Designing an antibody Fv against SWAP1

The starting design is an antibody Fv modelled against Arabidopsis thaliana SUPPRESSOR-OF-WHITE-APRICOT/SURP RNA-binding domain containing protein 1 (SWAP1).

Starting design: VH: QVQLQESGPGLVKPSQTLSLTCTVSGYSFTDYYIHWVRQAPGQGLEWMGSINPSGGSTSYNQKFKDRLTISKDTSKNQVVLTMTNMDPVDTATYYCARDLYFSEYYFDYWGHGTLVTVSS VL: DIVMTQTPLSLPVTPGEPASISCRASQSVSSYLAWYQQKPGQAPRLLIYDASNRATGIPPRFSGSGYGTDFTLTINNIESEDAAYYFCQQYDNWPYTFGEGTKVEIK

Target: LPADVAMELNGVLGNLNGTKESIKSAKIWFMQRSPFAPALAEALRDRVFAMDDSDRQMHIVYLANDILFDSLQRRTNLHEFDNEALAFRPILGSMLGRIYHFPQNKEENQSRLEKILQFWASKEVFDQDTISSLEKEMKSGP

Predicted complex (target, then binder):
């Protein structure tokens, strides 16, 4: 990930505050850098691991959700993942798992994350096999 | 089963502060943003602002930013709209509505609304 | 603010016939448009989201179409229970804004 893009990402995440306005602004920034999507997705996962506040961690999940929904609307073949879905698939299991097992707001966040996976299934962001795999990855204990 | 119910005074005098409460039931309070939308008699709907009940973050229509506060009470499943310096032009039906916390920006459930008249 | 203009403002209909309501945005809102139904004394009810997707429990006689600035709600085979106010809402840009509403009534 180029240093200037990483610096911009830090600024974008610093403005992320749980409002839908801030999440949409961050999503617009991310989508404008679609060629960096795999590295950016990894950076978002790494940031979730570094955070010690589950509210801020959930804001990054909401951002990932907004990115995936935007990219779904641009998908030319429903049965093939688009660029952003491919970028997020390898890191989502561990990202969600970090939050799923985080002690702050644990039960509430577990319910939210399970609902988000069902939402992605219902909108066909990922196929059912992928959703099942993500759920298993998320729930895995150490 | 999902229900949103607005409550508060039906009459407020000019310059006074309005306080309206949205009480929700039938779902987990922290799963949905709560928005306030009003409709003056004979006019269209106007979005006022919202709150993320999971952390309390708020967003306000700039028109109301100096007078409007939206807050929450998680233990009571309530969101409270407070608006200062009420004026007769603020006479309207006030609705609360919810949207899903992680994607959509539209309102799947609304309250029935409460009429607030601002008059001497 | 994005201005949403609905036409017509009043629409008399005959049961069994189709009806169409137009919603025009003052600038593109992509597909970020919802339609609501509201009967007097009742809460608004979500019909259509993302311009064309029916909300859960909405009968198939309701359909939405459009992209950008021009959107249409179509009600096929009007039933007497469809008499209500209908309004659109854009959610592409802040603040959210609504159309003025269309009163659909049985003639």
């Amino acid at each position: 990930l180029p240093a200037d893009v990483a610096m911009e990402l830090n600024g974008v995440l610093g403005n992320l505050n749980g409002t839908k306005e801030s999440i949409k602004s961050a999503k617009i920034w991310f989508m404008q850098r679609s060629p960096f999507a795999p590295a950016l997705a990894e950076a978002l996962r790494d940031r979730v691991f570094a955070m010690d506040d589950s509210d801020r961690q959930m804001h990054i999940v909401y951002l990932a959700n907004d990115i995936l929904f935007d990219s779904l609307q641009r998908r030319t073949n429903l049965h093939e993942f688009d660029n952003e879905a491919l970028a997020f698939r390898p890191i989502l299991g561990s990202m969600l798992g970090r939050i799923y097992h985080f002690p702050q707001n644990k039960e509430e966040n577990q319910s939210r994350l399970e609902k988000i996976l069902q939402f992605w299934a219902s909108k066909e962001v990922f196929d059912q096999d992928t959703i099942s795999s993500l759920e298993k990855e998320m729930k895995s204990g150490p | 089963q999902v229900q949103l119910q607005e409550s508060g005074p039906g009459l407020v005098k000019p310059s006074q502060t309005l306080s309206l409460t949205c009480t929700v039931s039938g779902y987990s309070f922290t799963d949905y943003y709560i928005h306030w939308v009003r409709q003056a008699p004979g006019q269209g709907l106007e979005w006022m602002g919202s709150i993320n009940p999971s952390g309390g973050s708020t967003s306000y229509n700039q028109k109301f930013k100096d007078r409007l506060t939206i807050s929450k009470d998680t233990s009571k499943n309530q969101v409270v709209l407070t608006m200062t310096n009420m004026d007769p032009v603020d006479t309207a039906t006030y609705y609360c509505a919810r949207d899903l916390y992680f994607s959509e920006y539209y309102f799947d459930y609304w309250g029935h609304g409460t009429l607030v008249t601002v008059s001497s | 603010d994005i201005v949403m203009t609905q036409t017509p403002l009043s629409l008399p209909v005959t049961p069994g016939e189709p009806a169409s309501i137009s919603c025009r945005a003052s600038q593109s809102v992509s597909s970020y448009l919802a339609w609501y139904q509201q009967k007097p004394g009742q809460a608004p009810r979500l019909l259509i989201y993302d311009a064309s997707n029916r909300a859960t429990g909405i009968p198939p006689r309701f359909s939405g179409s459009g992209y950008g600035t021009d959107f249409t709600l179509t009600i096929n085979n009007i039933e007497s229970e469809d008499a209500a106010y209908y309004f659109c809402q854009q959610y592409d840009n802040w603040p959210y804004t609504f159309g003025e509403g269309t009163k659909v009534e049985i003639k």

Every structure and outcome here is computed, not measured. H: and L: mark the antibody's heavy and light chains, each numbered sequentially; unprefixed residues belong to the target.

The Fv sits on a mostly helical surface. CDR-H3 rests aromatic rings against Tyr62, Ile116 and Phe119 and surrounds Lys20. CDR-H1 pairs with Arg112 and Lys115, CDR-H2 meets the loop at Asn17 and Gly18, and CDR-L3 reaches Glu21 and Lys24. Each mutant derives from the best design so far, the parent sequence.

1. In CDR-H3, H:Phe102 lies against Tyr62, Asn65, Ile116 and Phe119, and H:Ser103 against Phe119. Does H:p.Phe102Trp with H:p.Ser103Gly outperform the parent sequence at binding? Prediction: No, they perform alike, and neither mutation is kept. Tryptophan additionally reaches Arg112 and Lys115, while glycine gives up Phe119, so gains and losses may cancel.

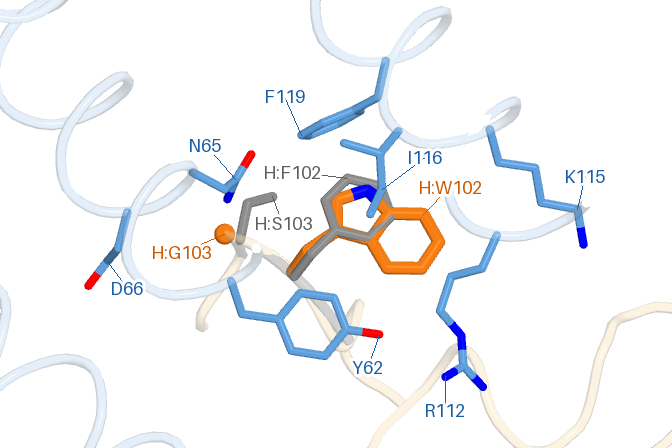
H:p.Phe102Trp and H:p.Ser103Gly near Tyr62, Ile116 and Phe119, with old side chains gray, new ones orange and target residues blue. Throughout, dashed lines are the polar contacts of just the one model drawn; the text goes by what most predictions agree on, which may be fewer bonds.

2. H:Ser103 rests on Phe119, and L:Asn93 in CDR-L3 grazes Lys24. Does H:p.Ser103Gly with L:p.Asn93Glu strengthen or weaken the complex? Prediction: It does neither, so the parent sequence stays. Glutamate also only grazes Lys24, apparently gaining little from the opposite charge.

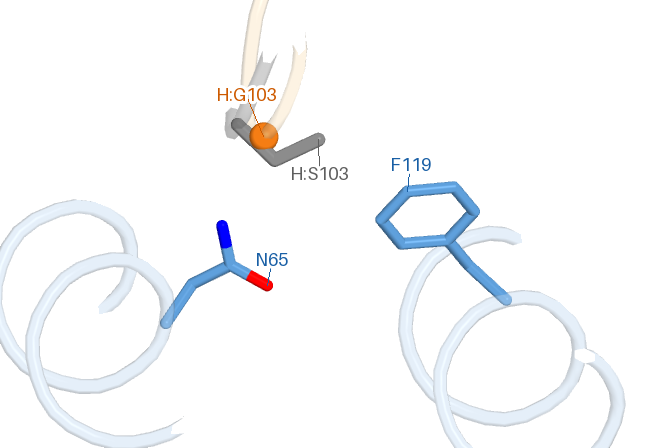
H:p.Ser103Gly beside Asn65 and Phe119.

3. L:Tyr91 in CDR-L3 skims Lys24, while H:Ser103 meets Phe119. Does binding get worse or better with H:p.Ser103Gly and L:p.Tyr91Arg? Prediction: Worse, most likely. Arginine finds no lasting partner, and CDR-H3 loses backbone hydrogen bonds to Asn65 and Lys20. A positive charge may sit poorly near the target's lysines.

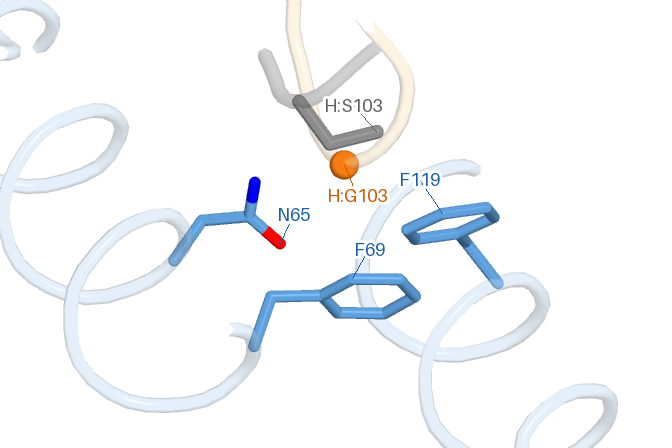
H:p.Ser103Gly with Asn65, Phe69 and Phe119.

4. L:Trp94 in CDR-L3 leans on Glu21, and H:Ser103 on Phe119. What's the verdict on H:p.Ser103Gly with L:p.Trp94Phe? Prediction: Slightly favourable, and both enter the parent sequence. Phenylalanine contacts Lys20 and Glu21, H:Tyr105 settles against Asp66, and L:Ser31 hydrogen-bonds to Gln73. The smaller residues may let the loops seat closer, though neither earns credit alone.

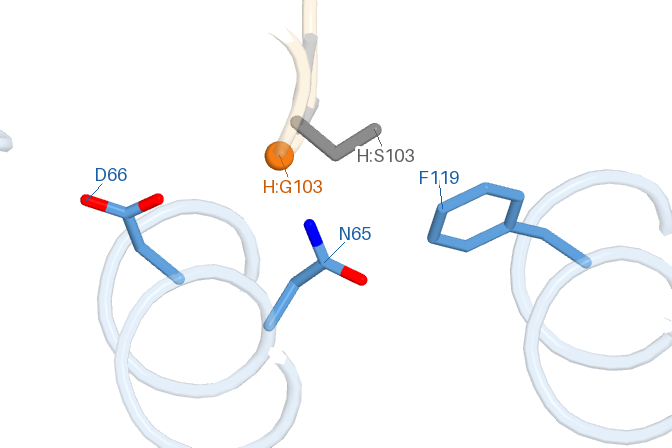
H:p.Ser103Gly near Asn65, Asp66 and Phe119.

5. H:Ser50 in CDR-H2 has no stable target contact, and L:Phe94 touches Lys20 and Glu21. Does H:p.Ser50Asp with L:p.Phe94Trp gain or lose affinity? Prediction: Neither, and the parent sequence stands. Aspartate finds no target partner, and tryptophan adds Lys24 without evident benefit, suggesting that either ring is acceptable.

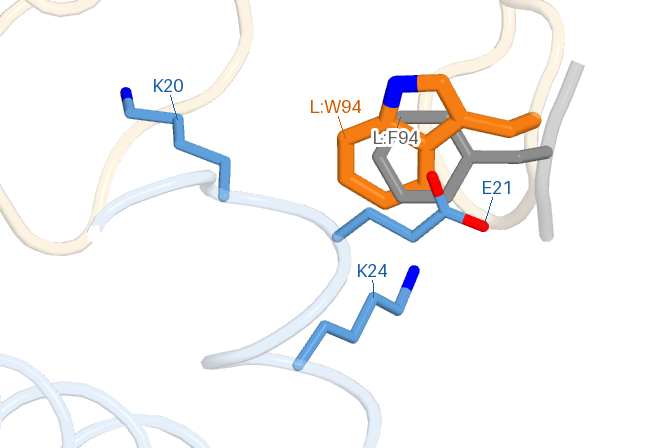
L:p.Phe94Trp with Lys20, Glu21 and Lys24.

6. The L:Phe94 ring lies along Lys20 and Glu21. Compared with the parent sequence, does L:p.Phe94Leu gain or lose affinity? Prediction: It loses affinity. Leucine keeps only Glu21, and CDR-H3 packing on Asn65 and Asp66 lapses. A flat ring probably supports the neighbouring loops better than a branched side chain.

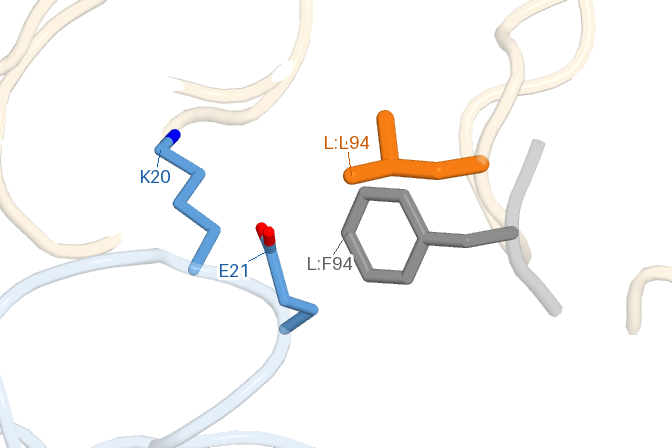
L:p.Phe94Leu beside Lys20 and Glu21.

7. Starting again from L:Phe94 against Lys20 and Glu21, does L:p.Phe94Tyr outperform the parent sequence? Prediction: No, it underperforms. Tyrosine retains only Glu21, and H:Ser54 loses its hydrogen bond to Arg112. Since the bulkier tryptophan is tolerated, the hydroxyl is a likelier problem than overall size.

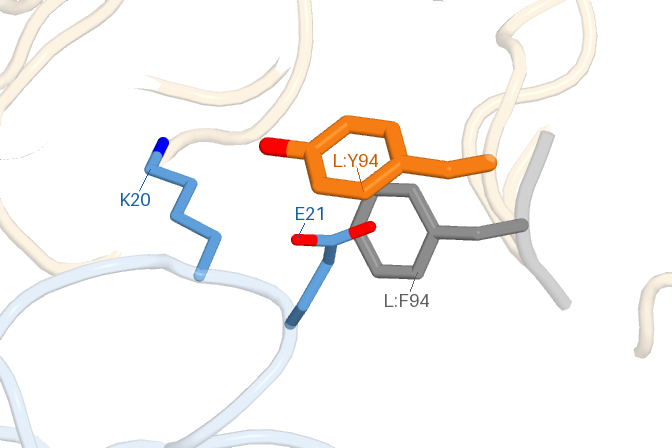
L:p.Phe94Tyr beside Lys20 and Glu21.

8. H:Ser57 in CDR-H2 hydrogen-bonds to the Asn17 backbone, and L:Phe94 contacts Lys20 and Glu21. Does H:p.Ser57Asp with L:p.Phe94Trp strengthen or weaken the complex? Prediction: Strengthens it, and both are carried forward. Aspartate nestles against Asn17 and Gly18 and bonds to the Gly18 backbone, while tryptophan adds Lys24. Mutant 5 shows no gain with tryptophan, so the closer fit to the target's loop is the likelier cause.

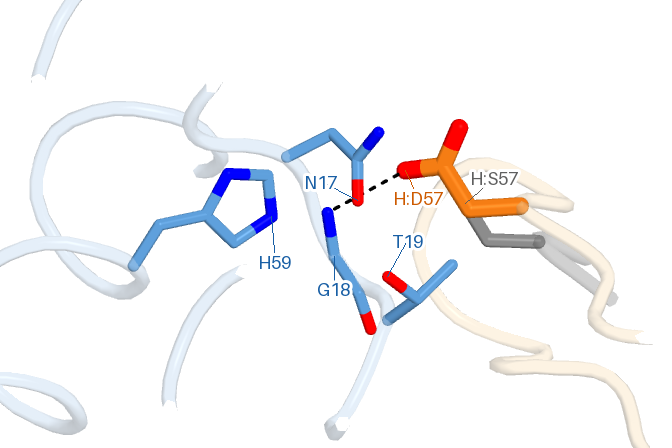
H:p.Ser57Asp near Asn17, Gly18, Thr19 and His59.

9. H:Asp57 sits against Asn17 and Gly18, and the backbone of H:Leu100 in CDR-H3 bonds to Lys20. Is binding worse or better with H:p.Asp57Ser and H:p.Leu100Tyr? Prediction: Worse, most likely. Tyrosine keeps that bond and reaches Phe119, while serine touches Gly18 and bonds to the Asn17 backbone. Reduced loop packing may contribute, as may the lost salt bridge between H:Asp31 and Arg112.

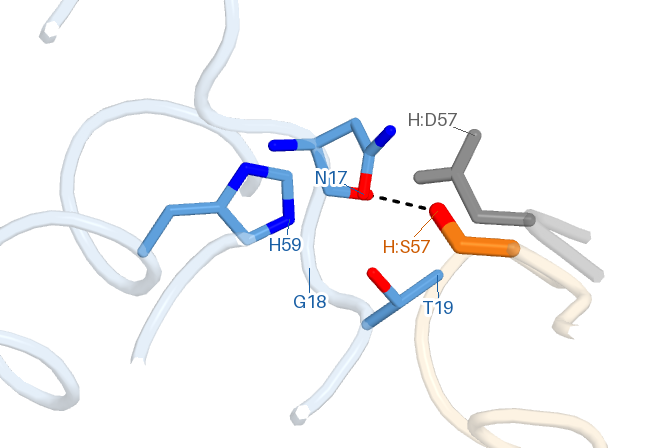
H:p.Asp57Ser near Asn17, Gly18, Thr19 and His59.

10. H:Glu104 in CDR-H3 touches Phe119 and bonds through its backbone to Lys20; H:Asp57 covers Asn17 and Gly18. What's the verdict on H:p.Asp57Ser with H:p.Glu104Gln? Prediction: Unfavourable, with weaker binding. Serine makes only a hydrogen bond to Asn17, and glutamine keeps Lys20 but leaves Phe119. Serine, shared with mutant 9, is the more plausible culprit.

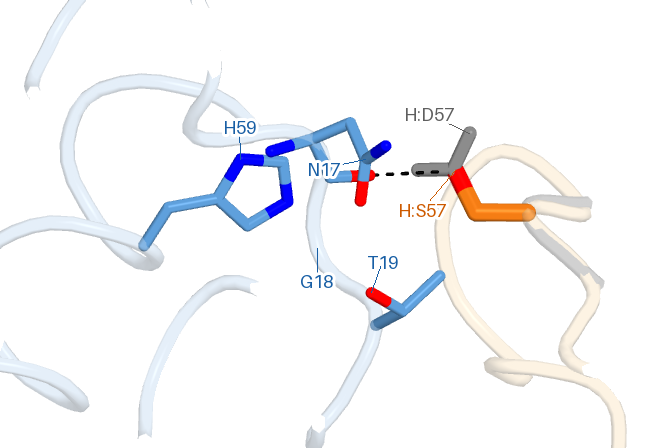
H:p.Asp57Ser with Asn17, Gly18 and Thr19.

11. H:Ser54 in CDR-H2 scarcely reaches Asp55 and Arg112, and H:Tyr101 in CDR-H3 rests on Tyr62. Does H:p.Ser54Arg with H:p.Tyr101Phe gain or lose affinity? Prediction: It gains affinity, and both are kept. Despite approaching the positive Arg112, arginine forms salt bridges with Asp55 and Glu108 and hydrogen bonds with the target's Ser54 and Asn109. Phenylalanine fits among Tyr62, Arg112, Lys115 and Ile116. Charge pairing and nonpolar packing could both contribute.

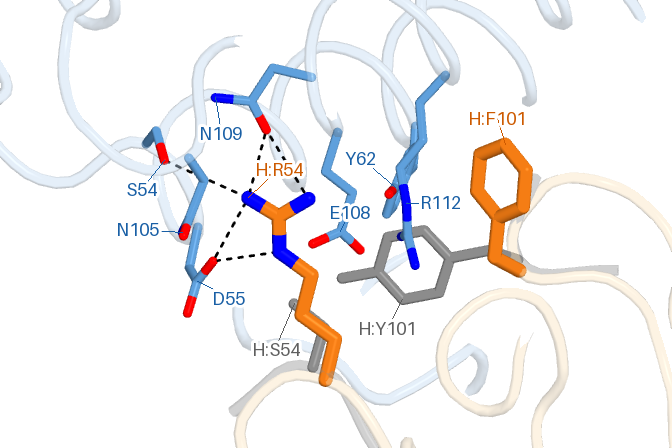
H:p.Ser54Arg and H:p.Tyr101Phe among Asp55, Tyr62, Glu108, Asn109 and Arg112.

12. H:Asp57 now touches Gly18 and bonds to its backbone, while L:Trp94 spans Lys20, Glu21 and Lys24. Relative to the parent sequence, does H:p.Asp57Gln with L:p.Trp94Phe gain or lose affinity? Prediction: It gains, becoming the new parent sequence. Glutamine covers Asn17 and Gly18, and phenylalanine keeps only Glu21. Elsewhere L:Tyr32 bonds to Asp70, and H:Gly103 replaces H:Glu104 as a backbone partner of Lys20. The benefit may lie in this wider resettling.

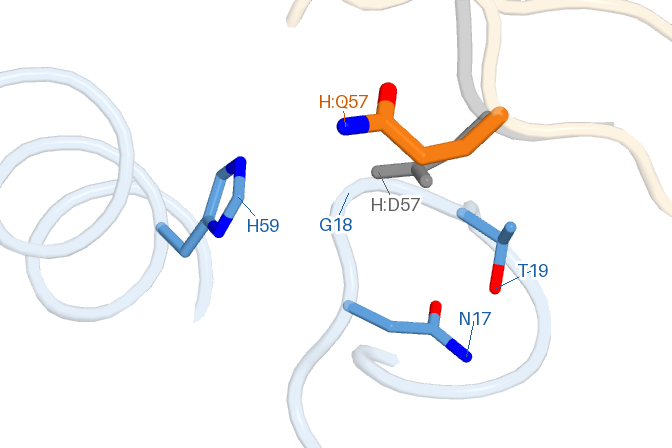
H:p.Asp57Gln near Asn17, Gly18, Thr19 and His59.

13. H:Gln57 covers Asn17 and Gly18, H:Phe101 contacts Tyr62, Arg112, Lys115 and Ile116, and H:Glu104 has no regular target partner. Does combining H:p.Gln57Thr, H:p.Phe101Tyr and H:p.Glu104Gln outperform the parent sequence? Prediction: No, it underperforms. The new residues hydrogen-bond to Asn17, Arg112 and Lys20 respectively, but the first two give up packing on the loop, Lys115 and Ile116. The bonds apparently fail to repay that loss.

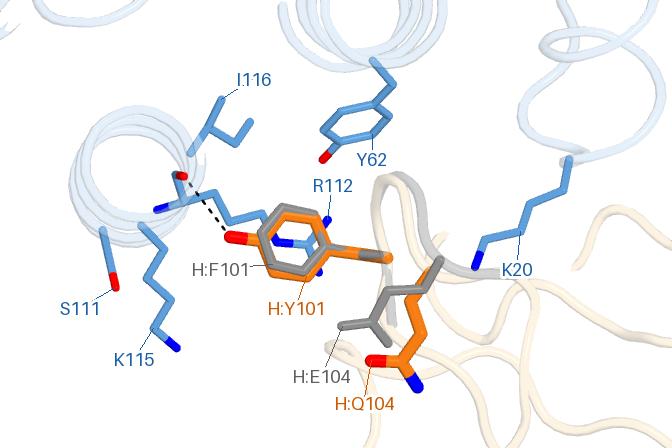
H:p.Phe101Tyr and H:p.Glu104Gln with Lys20, Tyr62, Arg112 and Ile116.

14. H:Asp99 in CDR-H3 lies against Lys20 and forms a salt bridge with it. Does H:p.Asp99Thr strengthen or weaken the complex? Prediction: Weakens it. Threonine still touches the lysine but cannot balance its charge, which probably outweighs the contacts gained elsewhere.

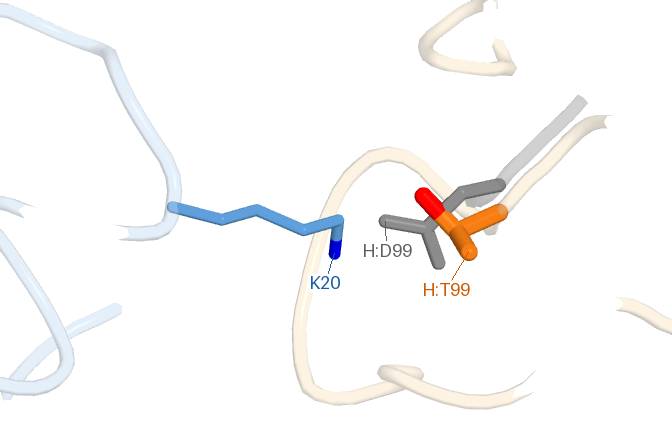
H:p.Asp99Thr beside Lys20.

15. H:Asn52 in CDR-H2 bonds to the Gly18 backbone, and H:Phe101 sits among Tyr62, Arg112, Lys115 and Ile116. Does binding get worse or better with H:p.Asn52His and H:p.Phe101Tyr? Prediction: Far worse, most likely. Histidine keeps the bond and presses on Gly18, which H:Gln57 no longer covers, while tyrosine retains only Tyr62. Crowding at the loop may compound poorer ring packing.

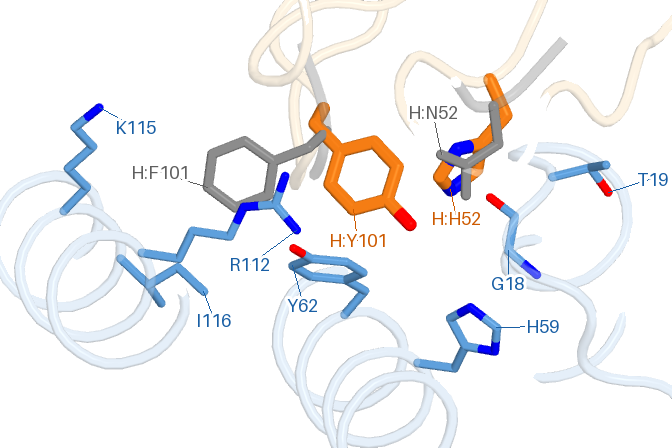
H:p.Asn52His and H:p.Phe101Tyr with Gly18, Tyr62, Arg112 and Ile116.

16. L:Phe94 rests on Glu21. What's the verdict on L:p.Phe94Lys? Prediction: Strongly unfavourable, with much weaker binding. Lysine touches Glu21 without forming a salt bridge. The contact changes hardly explain so large a drop, though losing the ring and adding positive charge near Lys20 and Lys24 might.

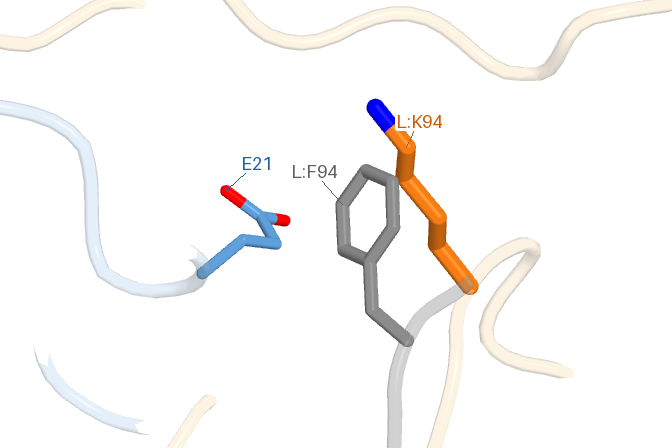
L:p.Phe94Lys beside Glu21.

17. Neither H:Ser28 in CDR-H1 nor H:Glu104 consistently touches the target. Does H:p.Ser28Asp with H:p.Glu104Gln gain or lose affinity? Prediction: Neither; affinity is about the same, and the pair is not kept. Aspartate stays unengaged, and glutamine bonds to Lys20 only through its backbone, so these side chains seem to matter little.

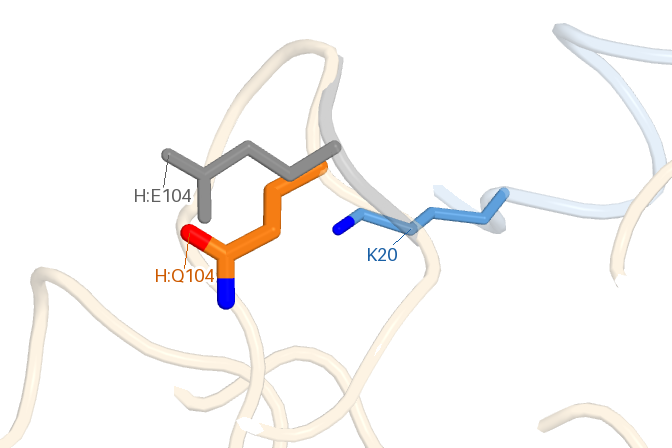
H:p.Glu104Gln beside Lys20.

The best design overall is mutant 12, predicted to bind far better than the starting design, with a confidently modelled interface. It carries H:p.Ser54Arg, H:p.Ser57Gln, H:p.Tyr101Phe, H:p.Ser103Gly and L:p.Trp94Phe.

Final design: VH: QVQLQESGPGLVKPSQTLSLTCTVSGYSFTDYYIHWVRQAPGQGLEWMGSINPRGGQTSYNQKFKDRLTISKDTSKNQVVLTMTNMDPVDTATYYCARDLFFGEYYFDYWGHGTLVTVSS VL: DIVMTQTPLSLPVTPGEPASISCRASQSVSSYLAWYQQKPGQAPRLLIYDASNRATGIPPRFSGSGYGTDFTLTINNIESEDAAYYFCQQYDNFPYTFGEGTKVEIK

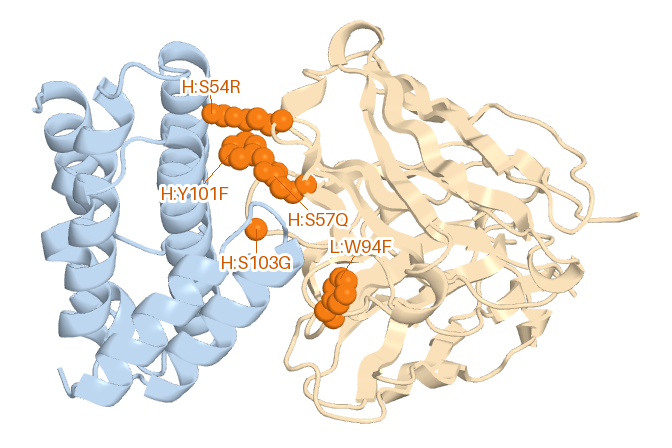
The whole final complex, with the target pale blue, the binder pale orange and side chains that differ from the start as orange spheres.

What does this target want from a binder? The predictions favor enclosing Lys20 with an acid at H:99, the rings of H:Tyr33 and H:Tyr105, and the CDR-H3 backbone. They favor nonpolar aromatics at H:101 and H:102 against Tyr62, Ile116 and Phe119, and phenylalanine or tryptophan at L:94 beside Glu21. The best model also matches charges, with H:Asp31 facing Arg112 and Lys115 and H:Arg54 facing Asp55 and Glu108. At the Asn17–Gly18 loop, it keeps a compact hydrogen-bonding asparagine at H:52 and a glutamine at H:57 that lies along the surface. Every improvement comes from paired mutations, so individual credit remains uncertain.

The predictions most directly disfavor threonine in place of the acid at H:99, and leucine, tyrosine or especially lysine at L:94. Histidine at H:52, serine or threonine at H:57, tyrosine at H:101 and arginine at L:91 also look unhelpful, although each is judged only alongside other mutations.